Side-chain requirements for an antibody Fv against a MarR family regulator

The site on this MarR family transcriptional regulator from Bacillales poses a problem of mixed chemistry. Its helices and loops place aliphatic side chains beside amides and charges of both signs, so a binder must cover nonpolar surface without stranding polar groups. All structures and binding effects described here came from computation, and none was measured in a laboratory.

Target sequence: MSKKIDKETYESLAEFRYQLKKFLHFSDSEARNVGVTPQQHQLLLAIKGFPGRDWATPRELAERLFITHNACVGLIDRCSQLGLVTRTSNPEDGRSVFIHLTVQGEEILQRLSEIHLEEITRIGFMGEKLAGSVHQEEEVILSKSNEK

Starting Fv: VH: DVQLQESGPSLVKPSQTLSLTCSVTGDSIRGKQLSWIRKFPGNRLEYMGYVFGSGYTRYNPSLKSRISITRDTSKNQYYLDLNSVTTEDTATYYCANFFLDYWGQGTLVTVSA VL: DIVLTQSPATLSVTPGNSVSLSCRASQSVGEVLHWYQQKSHESPRLLIKAATYRMSGIPSRFSGSGSGTDFTLSINSVETEDFGMYFCQQSNEWPLTFGGGTKLEIK

Folding the sequences together gives this model.
Amino acid sequence: MSKKIDKETYESLAEFRYQLKKFLHFSDSEARNVGVTPQQHQLLLAIKGFPGRDWATPRELAERLFITHNACVGLIDRCSQLGLVTRTSNPEDGRSVFIHLTVQGEEILQRLSEIHLEEITRIGFMGEKLAGSVHQEEEVILSKSNEK
Amino acid sequence: DVQLQESGPSLVKPSQTLSLTCSVTGDSIRGKQLSWIRKFPGNRLEYMGYVFGSGYTRYNPSLKSRISITRDTSKNQYYLDLNSVTTEDTATYYCANFFLDYWGQGTLVTVSA
Amino acid sequence: DIVLTQSPATLSVTPGNSVSLSCRASQSVGEVLHWYQQKSHESPRLLIKAATYRMSGIPSRFSGSGSGTDFTLSINSVETEDFGMYFCQQSNEWPLTFGGGTKLEIK
Repeated sequence: MSKKIDKETYESLAEFRYQLKKFLHFSDSEARNVGVTPQQHQLLLAIKGFPGRDWATPRELAERLFITHNACVGLIDRCSQLGLVTRTSNPEDGRSVFIHLTVQGEEILQRLSEIHLEEITRIGFMGEKLAGSVHQEEEVILSKSNEK
Repeated sequence: DVQLQESGPSLVKPSQTLSLTCSVTGDSIRGKQLSWIRKFPGNRLEYMGYVFGSGYTRYNPSLKSRISITRDTSKNQYYLDLNSVTTEDTATYYCANFFLDYWGQGTLVTVSA
Repeated sequence: DIVLTQSPATLSVTPGNSVSLSCRASQSVGEVLHWYQQKSHESPRLLIKAATYRMSGIPSRFSGSGSGTDFTLSINSVETEDFGMYFCQQSNEWPLTFGGGTKLEIK
């Protein structure tokens, strides 16, 4: 038997979606400010944030990004054109490749990640209201900025 | 159209600080990044370092402790300071965007007694 | 630091002929090798990004090839406006480094 959804639950669900959209809008804007598209930013993050390693295959990245393999290859090509990623051969299967960040790719991603962590803390994304002590510690870490 | 223009003294004495400005027109530098590069007599290019919109910097180890790159978003300018110069710092100095696909015109700085 | 060695240092060519400029890295830089042109009294101009990707507005007579340690910039049917310095540059590892350049001059 399902329970009725009350007004407070509808408000919570709507607020979650609103906060998610705000964060994605912020993220899109910041990526463009550093000269990459939002999709390029997400590719770099998927590579660096890949579980257990700092590289991934095009198939693995396509799966993580919810895009087709061909779309992912095109995205990798555009990032390679910017000098943000590079390919190395898979030693166990010469037909496949590993995708790595270059030093410029890592610098772009690190700067964007710092800005995103600061924003997550500022807007209370992911439940800051419920667990303030942990989020306050993260806010202190994220508030370090070199800008005058 | 975004334009980058270097400016500063063309002659600096040894042991002094070389100070240059990169003025940006046509867009705000807020949130952007900038690189400094120099070209020595004899056509050797050296990447000096960069600054991000957050103020984070990274410098070529060959210049560590002598170099400072800063910016002022209210003036839409970036700055390069190079301390304790010698005649070996004589070069043409360029500012360029982070991806190095857009460069200023460059300014020649001679270090001489 | 990754050393990029360009050869030849000077290349004399008659307009209309084709040339190849070499850049060799002291260790692999993957595909992350870029080519610049610099004419007298001008700033460097990016021609080829990531070994093979010709920038917008660059004539199709310019092409790049190679990966790992050996890279080539090819100019098919050199034109008079092509004379000047050519530099390679890597962005795979810090610090970013440039090659010593090849001067392309009229024969």

Numbering is sequential along each chain and follows no antibody scheme. Binder residues are marked VH or VL, and unmarked residues belong to the target. Each step was compared with the parent, the best design up to that point.

1. The edit VL p.Val32Ala shortened a CDR-L1 side chain that lay against Gly83 and Thr102. Predicted binding was essentially unchanged, and the parent was kept. The alanine only grazed Thr86 and Thr102, and two hydrogen bonds disappeared, from VL Glu31 to Thr86 and from VL Ser91 to Gln104. Neither these bonds nor the valine's packing appeared to contribute much.

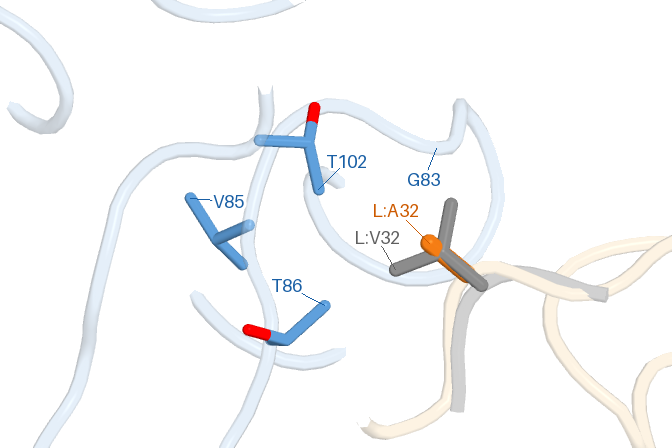
VL p.Val32Ala is shown near Gly83, Thr86 and Thr102, with the old side chain gray, the new one orange and target residues blue, as in all close-ups. Here and below, any dashes link polar atoms that lie close in one sampled model; the text follows the consensus of the predictions, so the two can differ.

2. In CDR-H2, VH p.Phe52Gln replaced a ring resting on Ile108 and Arg111. The variant was a much poorer predicted binder and was discarded. It could not be placed reliably on the target, probably because a polar amide is a weak substitute for a flat hydrophobic face against isoleucine and the aliphatic stem of arginine.

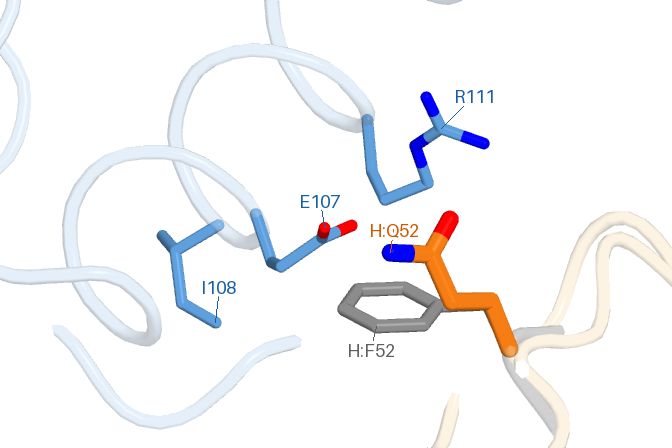
VH p.Phe52Gln is laid onto the parent's pose beside Glu107, Ile108 and Arg111.

3. This step combined VH p.Gly55Leu with VL p.Ser91Tyr. The glycine had no consistent target contact, whereas the serine packed against Gln104 and hydrogen-bonded to it. A much poorer predicted binder resulted, with no dependable pose. Tyrosine may have crowded Gln104, or leucine may have strained CDR-H2, but the two effects could not be separated.

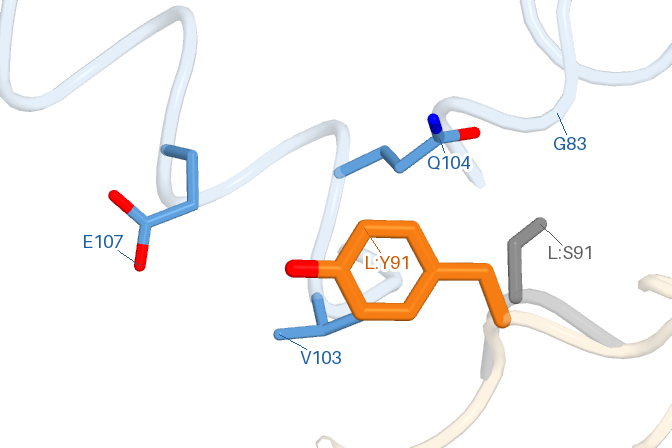
VL p.Ser91Tyr is superimposed on the parent's pose near Val103, Gln104 and Glu107.

4. VH p.Lys32Tyr altered a CDR-H1 residue lying against Asn33, while VH p.Gly55Ala added a methyl group at a position without lasting contact. Together they made a far poorer predicted binder, and the parent stood. No reliable complex emerged. Glycine permits backbone angles that other residues disfavor, which could link this result to step 3, although losing the lysine might equally have been responsible.

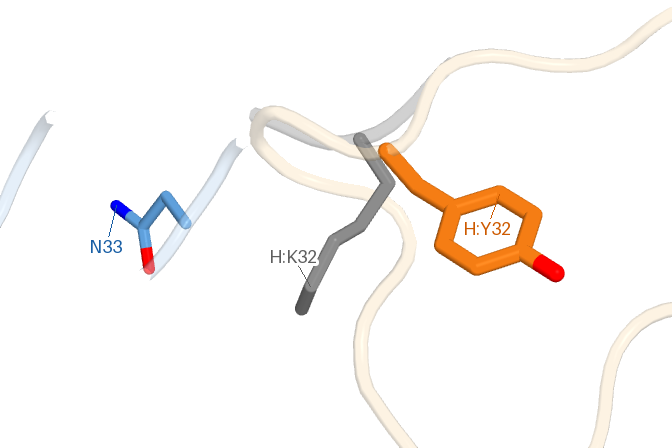
VH p.Lys32Tyr is shown on the parent's pose next to Asn33.

5. VL p.Glu31Tyr was paired with VL p.Glu93Val. The first glutamate formed a salt bridge with Arg87, a hydrogen bond with Ser80 and a backbone hydrogen bond with Thr86; the second merely brushed Val103. The double variant was a much poorer predicted binder and was dropped. Its placement was uncertain. Loss of the salt bridge was a plausible cause, though two negative charges had been removed at once.

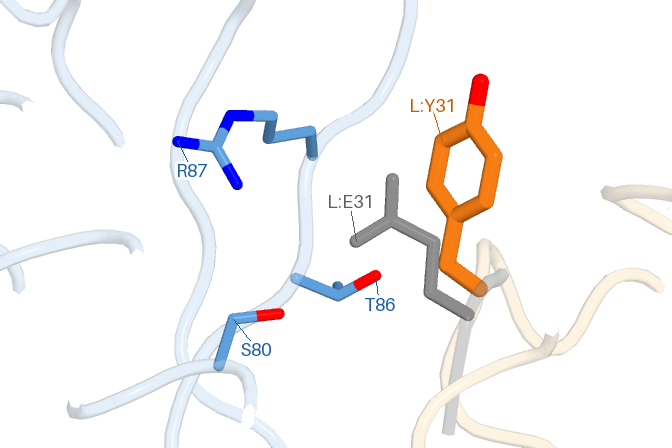
VL p.Glu31Tyr is drawn with Ser80, Thr86 and Arg87.

6. The single edit VL p.Glu31Thr changed the same partner of Ser80, Thr86 and Arg87. It gave a poorer predicted binder, though the decline was smaller than in step 5. Again no pose was trustworthy. Neither threonine nor tyrosine can form a salt bridge, suggesting that the carboxylate helped to anchor this parent.

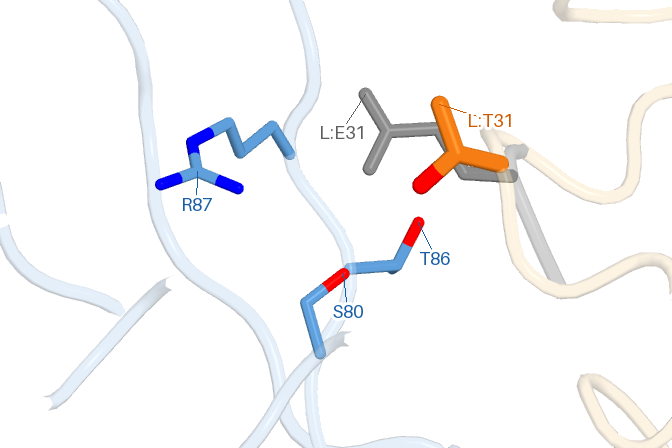
VL p.Glu31Thr appears beside Ser80, Thr86 and Arg87.

7. VH p.Tyr56Arg exchanged a CDR-H2 ring that lay on Arg111 for a positive side chain. The variant was neither a better nor a poorer predicted binder, so the tyrosine stayed. The arginine formed a salt bridge with Glu107 and packed against Gln110. VH Lys32 also gained a hydrogen bond to Asn33, and VH Phe52 reached Glu107. These gains may simply have offset the lost packing, particularly as VH Arg58 had already paired with Glu107 in the parent.

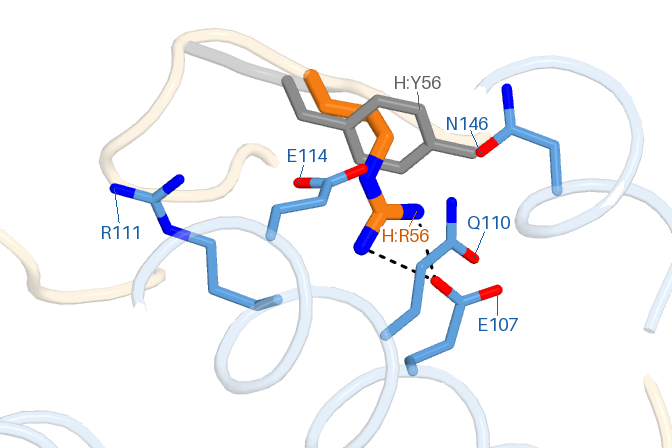
VH p.Tyr56Arg is shown among Glu107, Gln110, Arg111 and Glu114.

8. In CDR-H3, VH p.Phe98His changed a residue that packed against Gln104 and Ile108 and made a backbone hydrogen bond with Gln104. The outcome was a far poorer predicted binder, which was not retained. No convincing pose was found. Histidine is also aromatic, so the position probably needed the larger, less polar ring to cover Ile108.

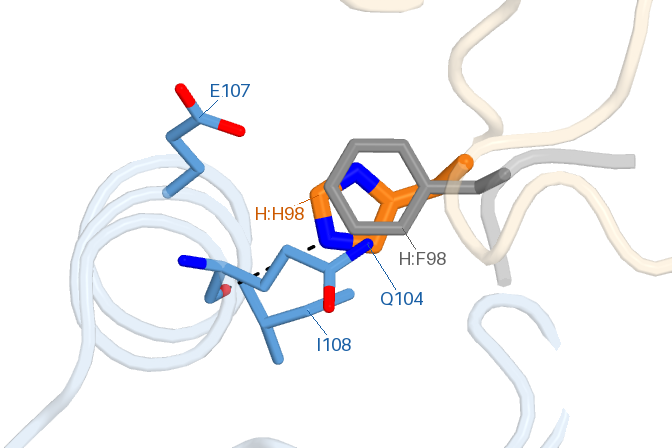
VH p.Phe98His is drawn against Gln104, Glu107 and Ile108.

9. VH p.Lys32Arg and VH p.Phe52Met altered the residues touching Asn33 and the Ile108/Arg111 pair, respectively. Although one edit preserved charge and the other hydrophobicity, the variant was a much poorer predicted binder and had no reliable pose. Together with step 2, this suggested that a flexible chain could not replace the ring, but the arginine may have contributed.

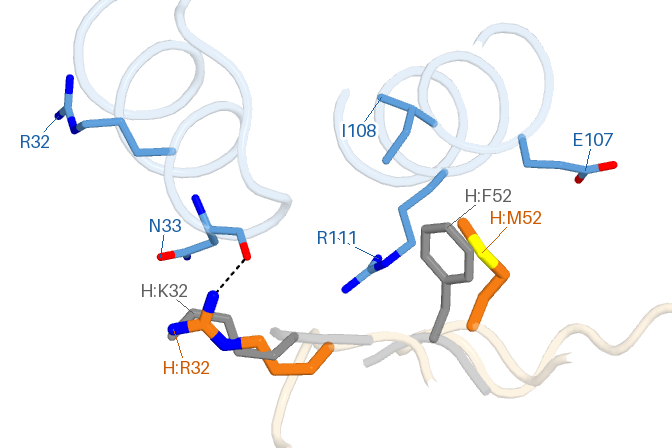
VH p.Phe52Met and VH p.Lys32Arg are shown with Asn33, Ile108 and Arg111.

10. VH p.Phe52Arg replaced the ring on Ile108 and Arg111, and VH p.Gly55Arg replaced the nearby glycine that had no regular contact. This too was a far poorer predicted binder, leaving the starting design as parent. The complex was not confidently modelled. Repulsion from Arg111 may have compounded the loss of the ring or the glycine.

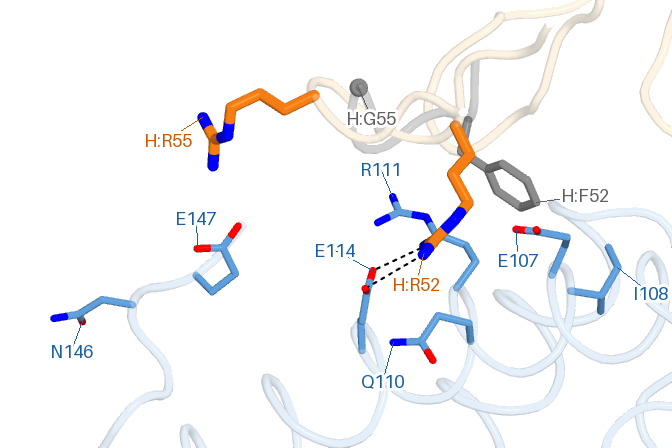
VH p.Phe52Arg and VH p.Gly55Arg appear near Glu107, Ile108, Arg111 and Glu114.

11. VH p.Gln33Met changed a CDR-H1 residue in contact with Val34. The variant was a much better predicted binder and became the parent. Methionine still lay against Val34, while VH Phe52 moved from Ile108 onto Val34 and Ile115, and VH Tyr50 gained a hydrogen bond to Arg111. Hydrogen bonds from the VH Phe98 backbone to Gln104 and from VL Glu31 to Ser80 were lost. Replacing an amide with a nonpolar chain of similar length probably let the hydrophobic surfaces settle together more favorably.

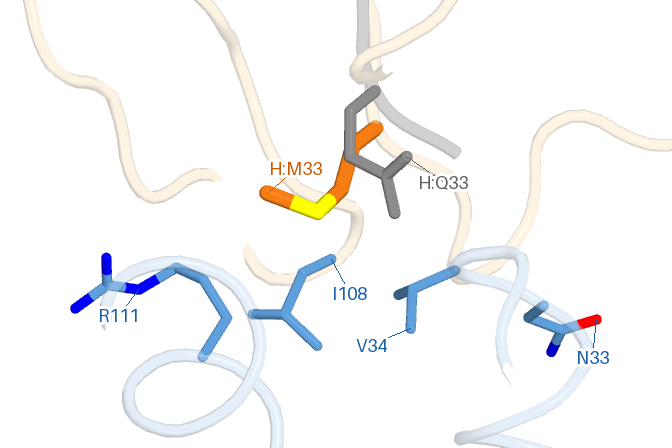
VH p.Gln33Met is shown with Asn33, Val34, Ile108 and Arg111.

12. VH p.Gly31Val was combined with VL p.Ala50Lys. The glycine grazed Glu30, Asn33 and Val34, and the alanine lightly touched Ser80 and Gln81. The pair produced a much poorer predicted binder and was set aside. No dependable pose remained. Both edits added bulk close to the target, so either may have caused crowding.

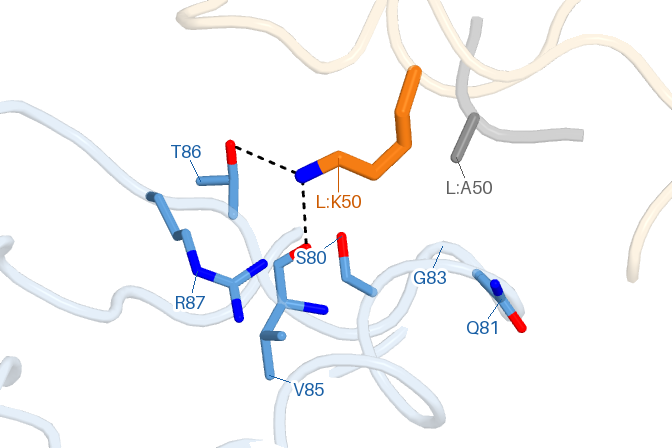
VL p.Ala50Lys is drawn near Ser80, Gln81 and Arg87.

13. VL p.Tyr53Phe removed the hydroxyl from a CDR-L2 ring resting on Gln81. Predicted binding stayed about level, and the parent was unchanged. Phenylalanine kept the same contact, implying that the hydroxyl added little.

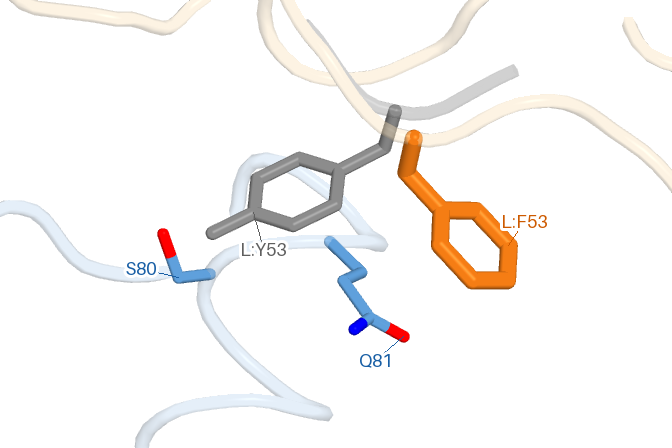
VL p.Tyr53Phe appears beside Ser80 and Gln81.

14. VL p.Val32Thr introduced a hydroxyl into a side chain that, in this parent, packed against Thr102. The variant was a comparable predicted binder and was not adopted. The similarly shaped threonine preserved that contact, which, with step 1, suggested a position tolerant of small residues.

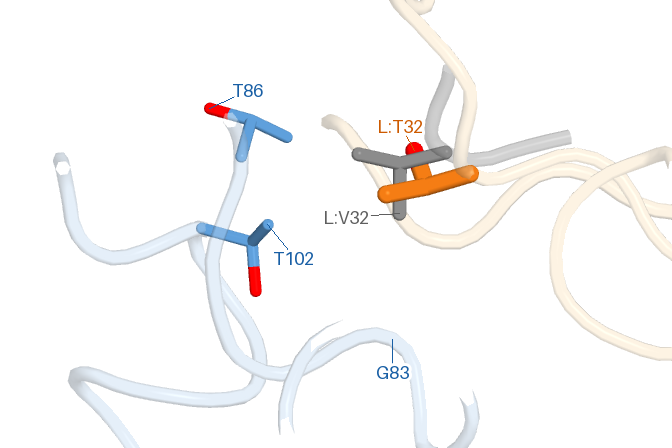
VL p.Val32Thr is shown with Gly83, Thr86 and Thr102.

15. VL p.Tyr53Phe, at the Gln81 contact, was joined by VL p.Trp94Tyr, at a CDR-L3 residue that only skimmed Val103. The combination was a better predicted binder and replaced the parent. VL Phe53 remained on Gln81, VL Tyr94 packed against Val103 and Glu107, and VH Met33 gained contact with Arg111. Because VL p.Tyr53Phe alone had been neutral, the gain probably came from VL p.Trp94Tyr, whose smaller ring may have fitted the helix more closely.

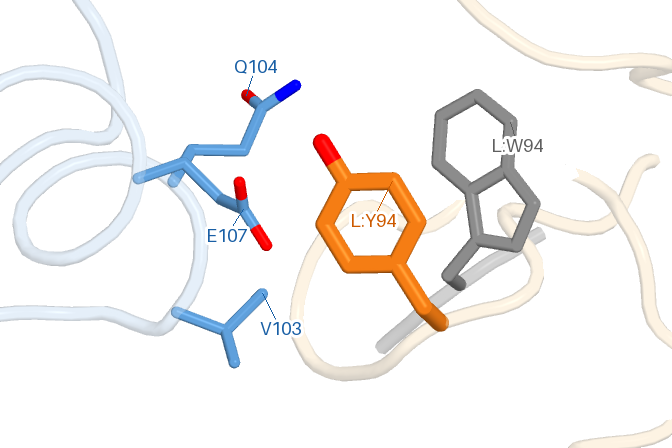
VL p.Trp94Tyr is drawn against Val103, Gln104 and Glu107.

The best design overall carried VH p.Gln33Met, VL p.Tyr53Phe and VL p.Trp94Tyr. It was a much better predicted binder than the starting Fv, although its interface was modelled with only moderate confidence.

Final Fv: VH: DVQLQESGPSLVKPSQTLSLTCSVTGDSIRGKMLSWIRKFPGNRLEYMGYVFGSGYTRYNPSLKSRISITRDTSKNQYYLDLNSVTTEDTATYYCANFFLDYWGQGTLVTVSA VL: DIVLTQSPATLSVTPGNSVSLSCRASQSVGEVLHWYQQKSHESPRLLIKAATFRMSGIPSRFSGSGSGTDFTLSINSVETEDFGMYFCQQSNEYPLTFGGGTKLEIK

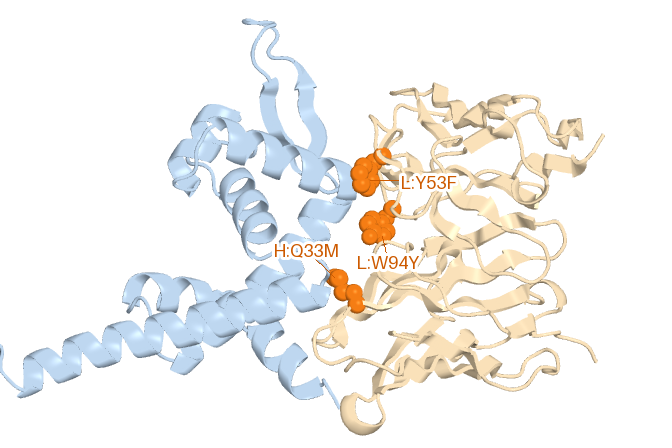
The whole final complex is shown with the target pale blue, the binder pale orange and the side chains that differ from the start as orange spheres.

For this target, the predictions favored nonpolar cover over Val34, Leu84, Ile108 and Ile115, supplied by VH Met33 and the rings of VH Phe52, VH Phe98 and VH Phe99, the last of which was never varied. Beside this patch, VL Tyr94 suited Val103 and Glu107. The charged pair Glu107 and Arg111 was met by VH Tyr50 and VH Arg58, also untested, and another cation at VH position 56 brought no net gain. VL position 32 accepted small residues, and VL position 53 accepted either tyrosine or phenylalanine.

The predictions argued against polar replacements for VH Phe52 or VH Phe98. They also disfavored removing the charge of VL Glu31 in the starting design, although that residue was not among the final contacts. Enlarging VH Gly31, VH Gly55, VL Ala50 or VL Ser91, or replacing VH Lys32, accompanied large predicted losses, but only in paired edits, so these cautions remained provisional.